This site posed a problem of mixed chemistry: a binder had to cover aliphatic and aromatic side chains while accommodating the glutamines, serines and lysines scattered among them. The target was a pyridoxamine 5'-phosphate oxidase N-terminal domain-containing protein from Lactobacillaceae, and the starting design was a helical minibinder of 93 residues. Every structure, and every gain, loss or lack of change, was computed rather than measured.

Target sequence: MPSVFVNNGGIILSDLKDVERIINSAKQIAVATLTEDGSAPDVRIVLGVFDAASNQVLFMTSPQAEKAAEIAAHSQAAFATPQFGDNDVLRVRKATVKPINVTPAQLDLYNQQYPQTAKYAAHSAFFALSFKQAELTIKDEASTVDIPA

Starting binder sequence: SNDEEEAAVDLALQDIKVNLIAFEIILEIVLYGPYSKELKAEAKRLLKKVRKEMKKLKKMPKSQLAKIKKEFGKIEKKVNKLMKKVEEAEAAQ

In silico complex, binder last:
């Protein structure tokens, strides 16, 4: 077990490390948004990376993608990581998704995770998922992690 | 062991799926945004990488492949469809 650190937010650093590990090893996340008119859920798979500096999940898409218009209209989201075998998984029931102007550090983080898309990043729209709580399943044991602001 | 071989197959499938998602994003950019010959060539190279990884997966023991046969077939059909889209885009230039 890694060392446990107590911080001012009441969050154990090992819990945030678990969030980061699960998201970055999954790579794929299913992101649910609302349709542009708000009448229905919509869901798609994106490639995500956890930004530990902001405690957000970053992903990119074509600026012309339908999800860019949906996010502009409605910031409500949810997301989950898939099961591939016996891997750990994560689910966020309540998230906010917004377009962002990636910083150089965020761009480097994304491109290190996904070098296959690095040449296209300048032609892409980036988004951040913010969330206050994540549900983790680690070795079949469920838990809830609070995410500091 | 059988568990180690199964884990290796699962990781290889994960890598193929990640690259297919990346390729779909790239293709969408190329089709609906600024198009360049260099960006198109990179998209084809990524898709060829996916085909190469699928060929390596076919060399795994048949008992392990039986567990993933349906998923492998779906991926193979998707790769073929995406390659046709790239070839059609090239011909339209």
């Amino acid at each position: 077990m890694p060392s446990v650190f107590v911080n001012n937010g009441g969050i154990i650093l090992s819990d945030l490390k678990d969030v980061e590990r699960i998201i970055n090893s999954a790579k794929q996340i299913a992101v649910a948004t609302l349709t542009e008119d708000g009448s229905a859920p919509d869901v798609r798979i994106v490639l995500g990376v956890f930004d530990a500096a902001s405690n957000q999940v970053l992903f990119m898409t074509s600026p012309q993608a339908e999800k860019a218009a949906e996010i502009a209209a409605h910031s409500q989201a949810a997301f989950a990581t898939p099961q591939f075998g016996d891997n750990d998984v994560l689910r966020v029931r309540k998230a906010t998704v917004k377009p962002i102007n990636v910083t150089p550090a965020q761009l480097d983080l994304y491109n290190q995770q996904y070098p296959q898309t690095a040449k296209y990043a300048a032609h892409s729209a980036f988004f951040a998922l913010s969330f206050k709580q994540a549900e983790l399943t680690i070795k079949d044991e469920a838990s809830t992690v609070d995410i500091p602001a | 062991s059988n568990d180690e071989e199964e884990a290796a197959v699962d990781l290889a499938l994960q890598d193929i799926k990640v690259n297919l998602i990346a390729f779909e994003i790239i293709l969408e950019i190329v089709l609906y945004g600024p198009y360049s010959k260099e960006l198109k060539a990179e998209a084809k190279r990524l898709l060829k990488k996916v085909r190469k990884e699928m060929k390596k997966l076919k060399k795994m023991p048949k008992s392990q492949l039986a567990k993933i046969k349906k998923e492998f077939g779906k991926i193979e059909k998707k790769v073929n469809k995406l390659m046709k889209k790239v070839e059609e885009a090239e011909a339209a230039q």

Asn19 to Asp, in the binder's first helix, increased predicted affinity and gave a new running best. Both side chains hydrogen-bonded to target Gln116. The charged carboxylate may have been a better acceptor for the glutamine's amide hydrogens than the neutral asparagine.

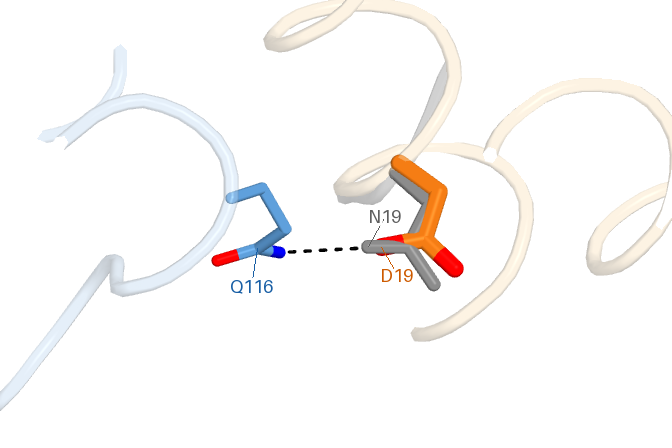
Asn19 to Asp beside target Gln116, with the old side chain in gray, the new one in orange and the target in blue. Each close-up shows one of several predicted models, with close polar atoms joined by dashes; the text counts only contacts that most of the models share.

Ile26 to Phe, also in the first helix, was predicted to diminish binding and was set aside. Isoleucine lay against target Thr117 and Tyr120, and the larger ring reached Gln116 as well. The wider contact offered no clear explanation for the loss.

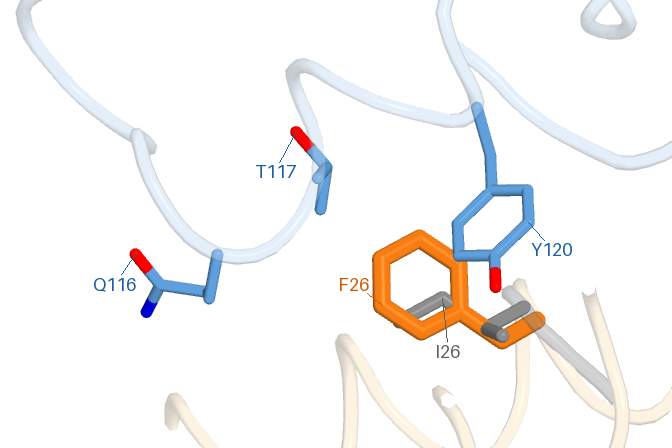
Ile26 to Phe with target Gln116, Thr117 and Tyr120.

A mutant combining Ile26 to Phe with Ala41 to Lys was expected to be a stronger binder, and both edits were carried forward. Phe26 now rested only on target Tyr120, and position 41, in the second helix, had no lasting target contact before or after. Elsewhere, binder Glu24 and Glu28 gained salt bridges to target Arg44, binder Glu87 replaced Glu42 as the salt-bridge partner of target Lys119, and binder Leu39 left target Tyr120. Since Phe26 alone had been unfavorable, Lys41 appeared to make the difference, perhaps by indirectly shifting how the helices sat.

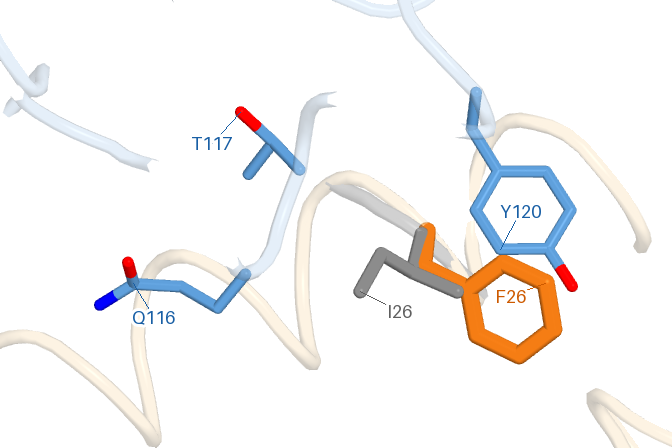
Ile26 to Phe in the double mutant, with target Gln116, Thr117 and Tyr120.

Glu87 to Gln with Glu90 to Leu, both in the third helix, sharply decreased predicted affinity, and neither was kept. Glu87 had formed a salt bridge with target Lys119 and Glu90 a hydrogen bond with target His123, whereas their replacements only grazed those partners. Losing these polar interactions was a plausible cause, though this mutant could not apportion the cost.

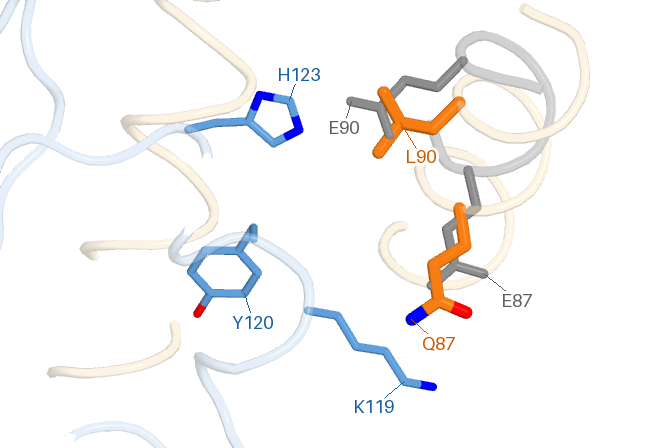
Glu87 to Gln and Glu90 to Leu with target Lys119, Tyr120 and His123.

Val86 to Trp was predicted to boost binding greatly and joined the running best. Valine at this third-helix position had no persistent contact with the target, but tryptophan lay against target Lys119, Tyr120 and His123. The broad indole probably filled space that valine could not span, meeting both the aromatic rings and the lysine's hydrocarbon stem. Binder Glu28 also gained a hydrogen bond to target Ser62, while binder Ile29 and Met83 reached target Ser124 and Lys119, respectively.

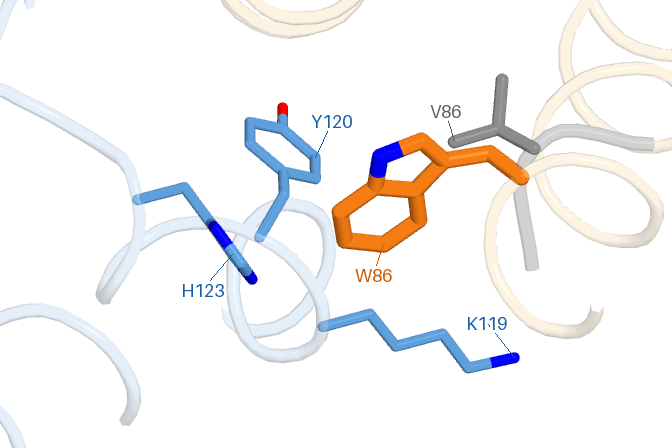
Val86 to Trp with target Lys119, Tyr120 and His123.

Ile29 to His made the design less likely to bind, by the model, so isoleucine stayed. From the first helix it had spanned target Ser62, His123 and Ser124, of which histidine kept only His123. Binder Ile25 also lost target Met60 and Tyr120, and binder Glu28 its hydrogen bond to Ser62, suggesting that the flat, polar ring unsettled its neighbors.

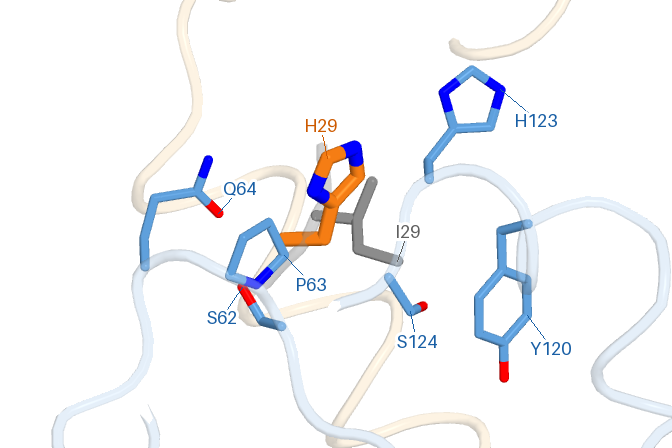
Ile29 to His with target Ser62, Tyr120, His123 and Ser124.

Glu87 to Asp left predicted affinity about the same and was not adopted. The shorter acid preserved the salt bridge to target Lys119 but no longer nestled against that residue, so this packing seemed dispensable while the charges remained paired.

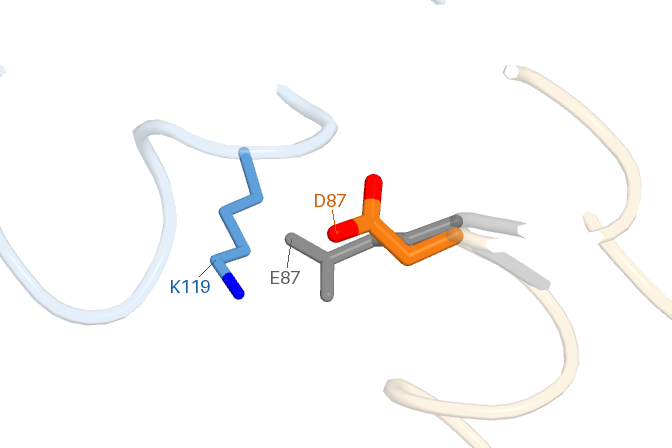
Glu87 to Asp beside target Lys119.

Glu87 to Gln, made alone, was expected neither to help nor to hurt, and glutamate was retained. Glutamine stayed against target Lys119 without the salt bridge, so the charge also seemed dispensable. This pointed to Glu90 to Leu, or the combination, as the source of the earlier large loss, although Trp86 had been absent then.

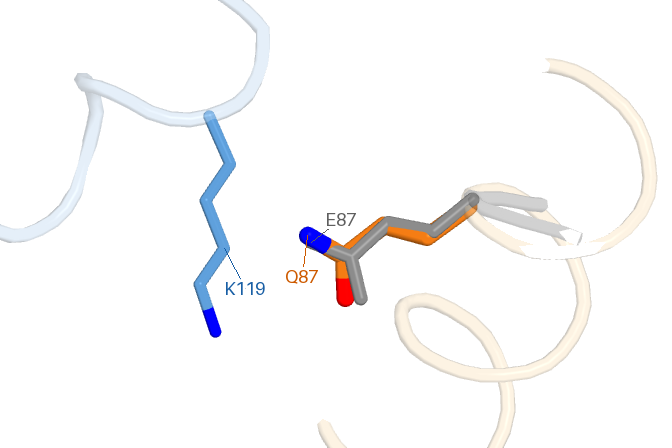
Glu87 to Gln beside target Lys119.

The mutant carrying Ile21 to Tyr and Trp86 to Tyr was expected to be a weaker binder and was discarded. In the first helix, Tyr21 kept target Ile45 and Leu47 but lost Gln28. In the third, Tyr86 kept target Tyr120 but lost Lys119 and His123. A poorer fit against the target's strands, the smaller ring at position 86, or both could have been responsible.

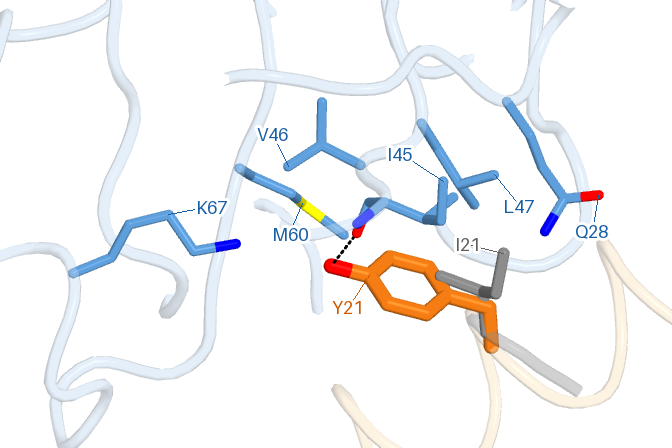
Ile21 to Tyr with target Gln28, Ile45, Leu47 and Met60.

With Ala22 to Ile and Ile25 to Leu, predicted affinity decreased, and the running best stood. Both first-helix positions kept their partners and added more: Ile22 reached target Leu47, Gln116 and Thr117, and Leu25 reached target Thr61 and Ser62. However, binder Ile29, Met83 and Glu90 parted from target Ser124, Tyr120 and His123, respectively. Added bulk or altered branching in the middle of the interface may have eased other regions apart.

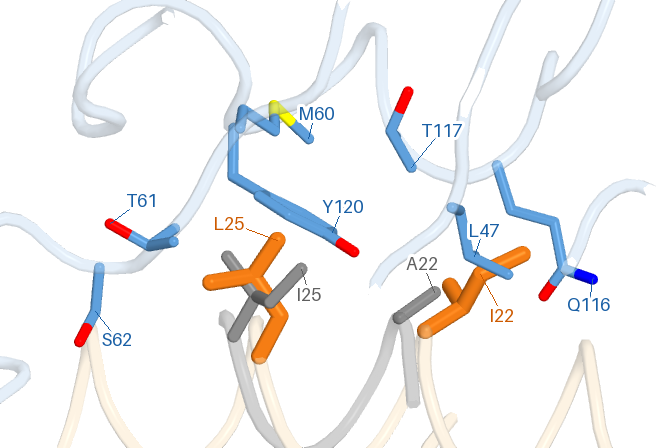
Ala22 to Ile and Ile25 to Leu with target Leu47, Met60, Thr61, Ser62, Gln116, Thr117 and Tyr120.

Glu28 to Asp had essentially no effect on predicted binding and was not carried forward. The hydrogen bond to target Ser62 became a simple contact, and binder Glu90 moved off target His123. That bond apparently contributed little, perhaps because water could replace it.

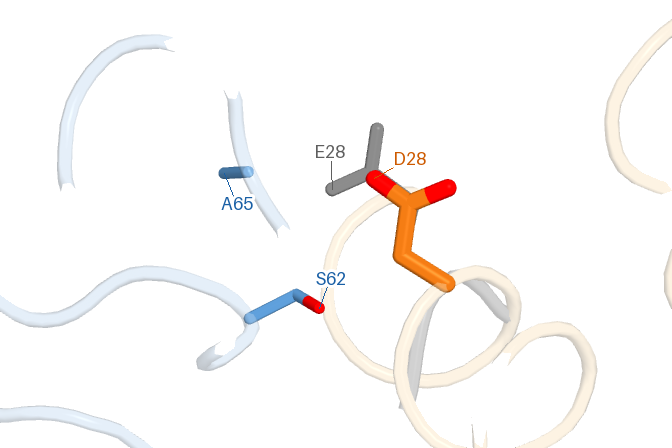
Glu28 to Asp with target Ser62 and Ala65.

Lys41 to Ala together with Lys67 to Leu, in the binder's second and third helices, was expected to hurt binding severely, and both lysines were retained. Neither position consistently touched the target in either design. Yet binder Ile25 moved from target Met60 and Tyr120 to Thr61, binder Glu28 lost its hydrogen bond to target Ser62, and binder Leu39 and Glu42 met target His123 and Lys119. The return of the second helix to the interface fitted an indirect role for Lys41, although the two edits were not separated.

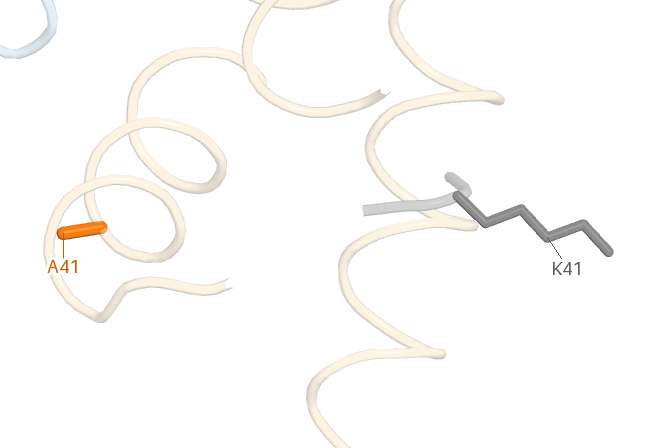
Lys41 to Ala, with the old binder laid onto the new pose and no target residue near enough to draw.

Ala22 to Asp lowered predicted affinity and was dropped. The backbone hydrogen bond to target Tyr120 persisted, and aspartate added another hydrogen bond to that residue and a contact with target Gln116. Binder Gln14 gained target Lys27, while binder Glu90 lost target His123. The cost of stripping water from a carboxylate may have outweighed the new bond.

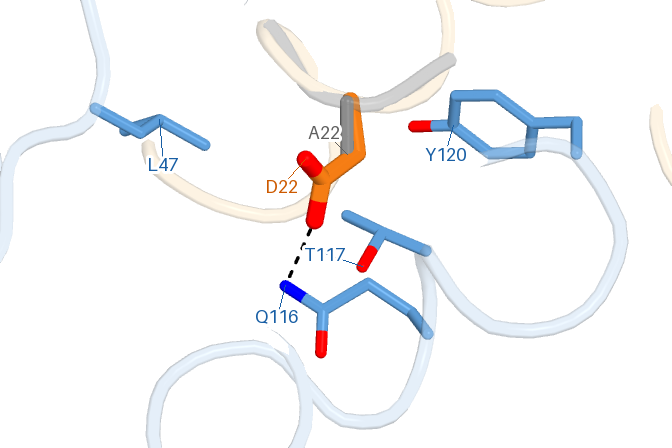
Ala22 to Asp with target Leu47, Gln116, Thr117 and Tyr120.

Lys17 to Glu plus Ile29 to Lys, both in the first helix, made binding far less likely by the model, and neither was adopted. Glu17 hydrogen-bonded to target Gln28, which Lys17 had only brushed, and binder Asp15 gained a salt bridge to target Lys27. Lys29 touched target Tyr120 and His123 and hydrogen-bonded to the latter's backbone, but gave up Ser62 and Ser124. Binder Ile25 and Glu28 lost the same interactions as with His29. That repetition suggested that polar residues fitted position 29 poorly, though Glu17 may have contributed.

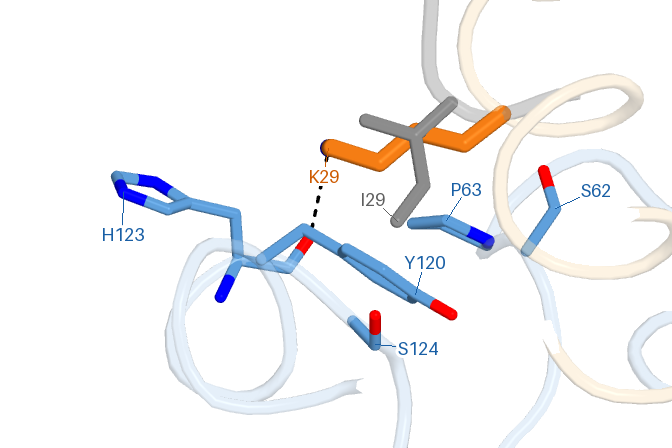
Ile29 to Lys with target Ser62, Pro63, Tyr120, His123 and Ser124.

Gln14 to Arg gave a mutant expected to bind about as well as the running best, which remained in place. Glutamine, in the first helix, had hydrogen-bonded to the backbone of target Ser25 and Ala26. Arginine kept the Ser25 bond and lay against target Phe84, but brought its positive charge near target Lys27, while binder Glu90 lost target His123. These gains and losses may have cancelled.

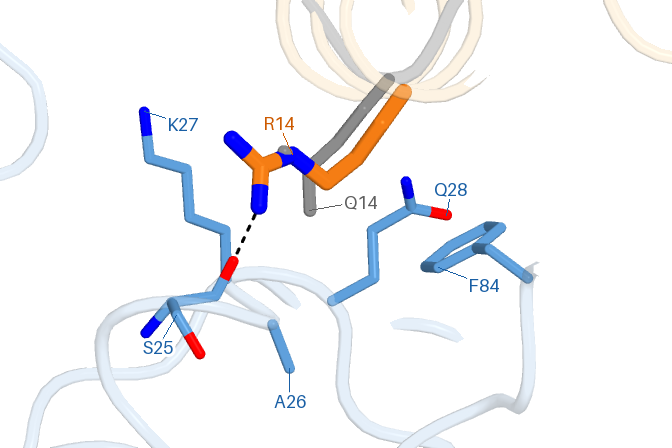
Gln14 to Arg with target Ser25, Ala26, Lys27 and Phe84.

Ala22 to Ser was predicted to be neutral, and alanine was kept. Both residues made only the backbone hydrogen bond to target Tyr120. Unlike isoleucine or aspartate, serine added neither much bulk nor a charge, which probably explained why it was tolerated.

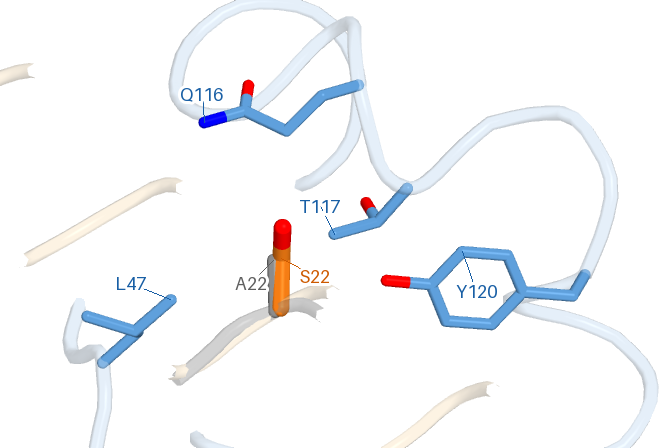
Ala22 to Ser with target Leu47, Gln116, Thr117 and Tyr120.

The best design overall carried Asn19 to Asp, Ile26 to Phe, Ala41 to Lys and Val86 to Trp. It was expected to be a far stronger binder than the starting design, and its interface was modelled with confidence.

Final binder sequence: SNDEEEAAVDLALQDIKVDLIAFEIFLEIVLYGPYSKELKKEAKRLLKKVRKEMKKLKKMPKSQLAKIKKEFGKIEKKVNKLMKKWEEAEAAQ

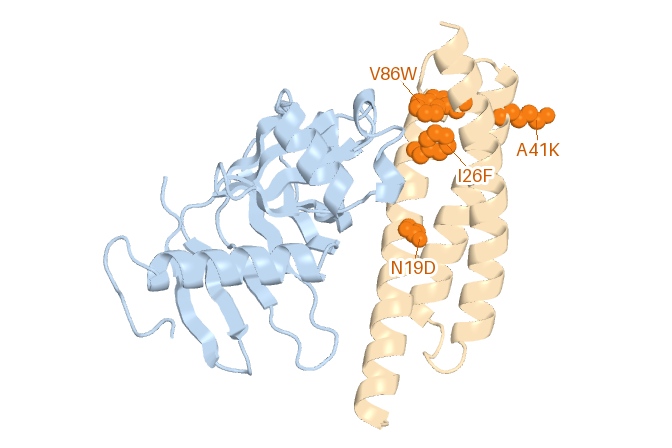
The whole final complex, with the target in pale blue, the binder in pale orange and the side chains that differ from the start as orange spheres.

The predictions favored a binder whose first helix presented a nonpolar face, with Val18 and Ile21 around target Leu47, Ile25 on target Met60 and Tyr120, and Ile29 across target Ser62, His123 and Ser124. On the same helix they favored an aspartate at position 19 facing target Gln116 and a small, uncharged residue at position 22. The clearest single gain came from a large aromatic side chain, Trp86, against target Lys119, Tyr120 and His123. Phe26 was favored only alongside Lys41, and binder Lys41, Lys67 and Glu90 appeared worth preserving, although that evidence came from paired edits. Binder positions 14, 28 and 87 tolerated the polar alternatives tried. The predictions argued against polar replacements at position 29, an acid at position 22 and, less certainly, bulk at 22 or a smaller ring at 86. Extra local contacts often brought no predicted benefit when packing elsewhere was lost.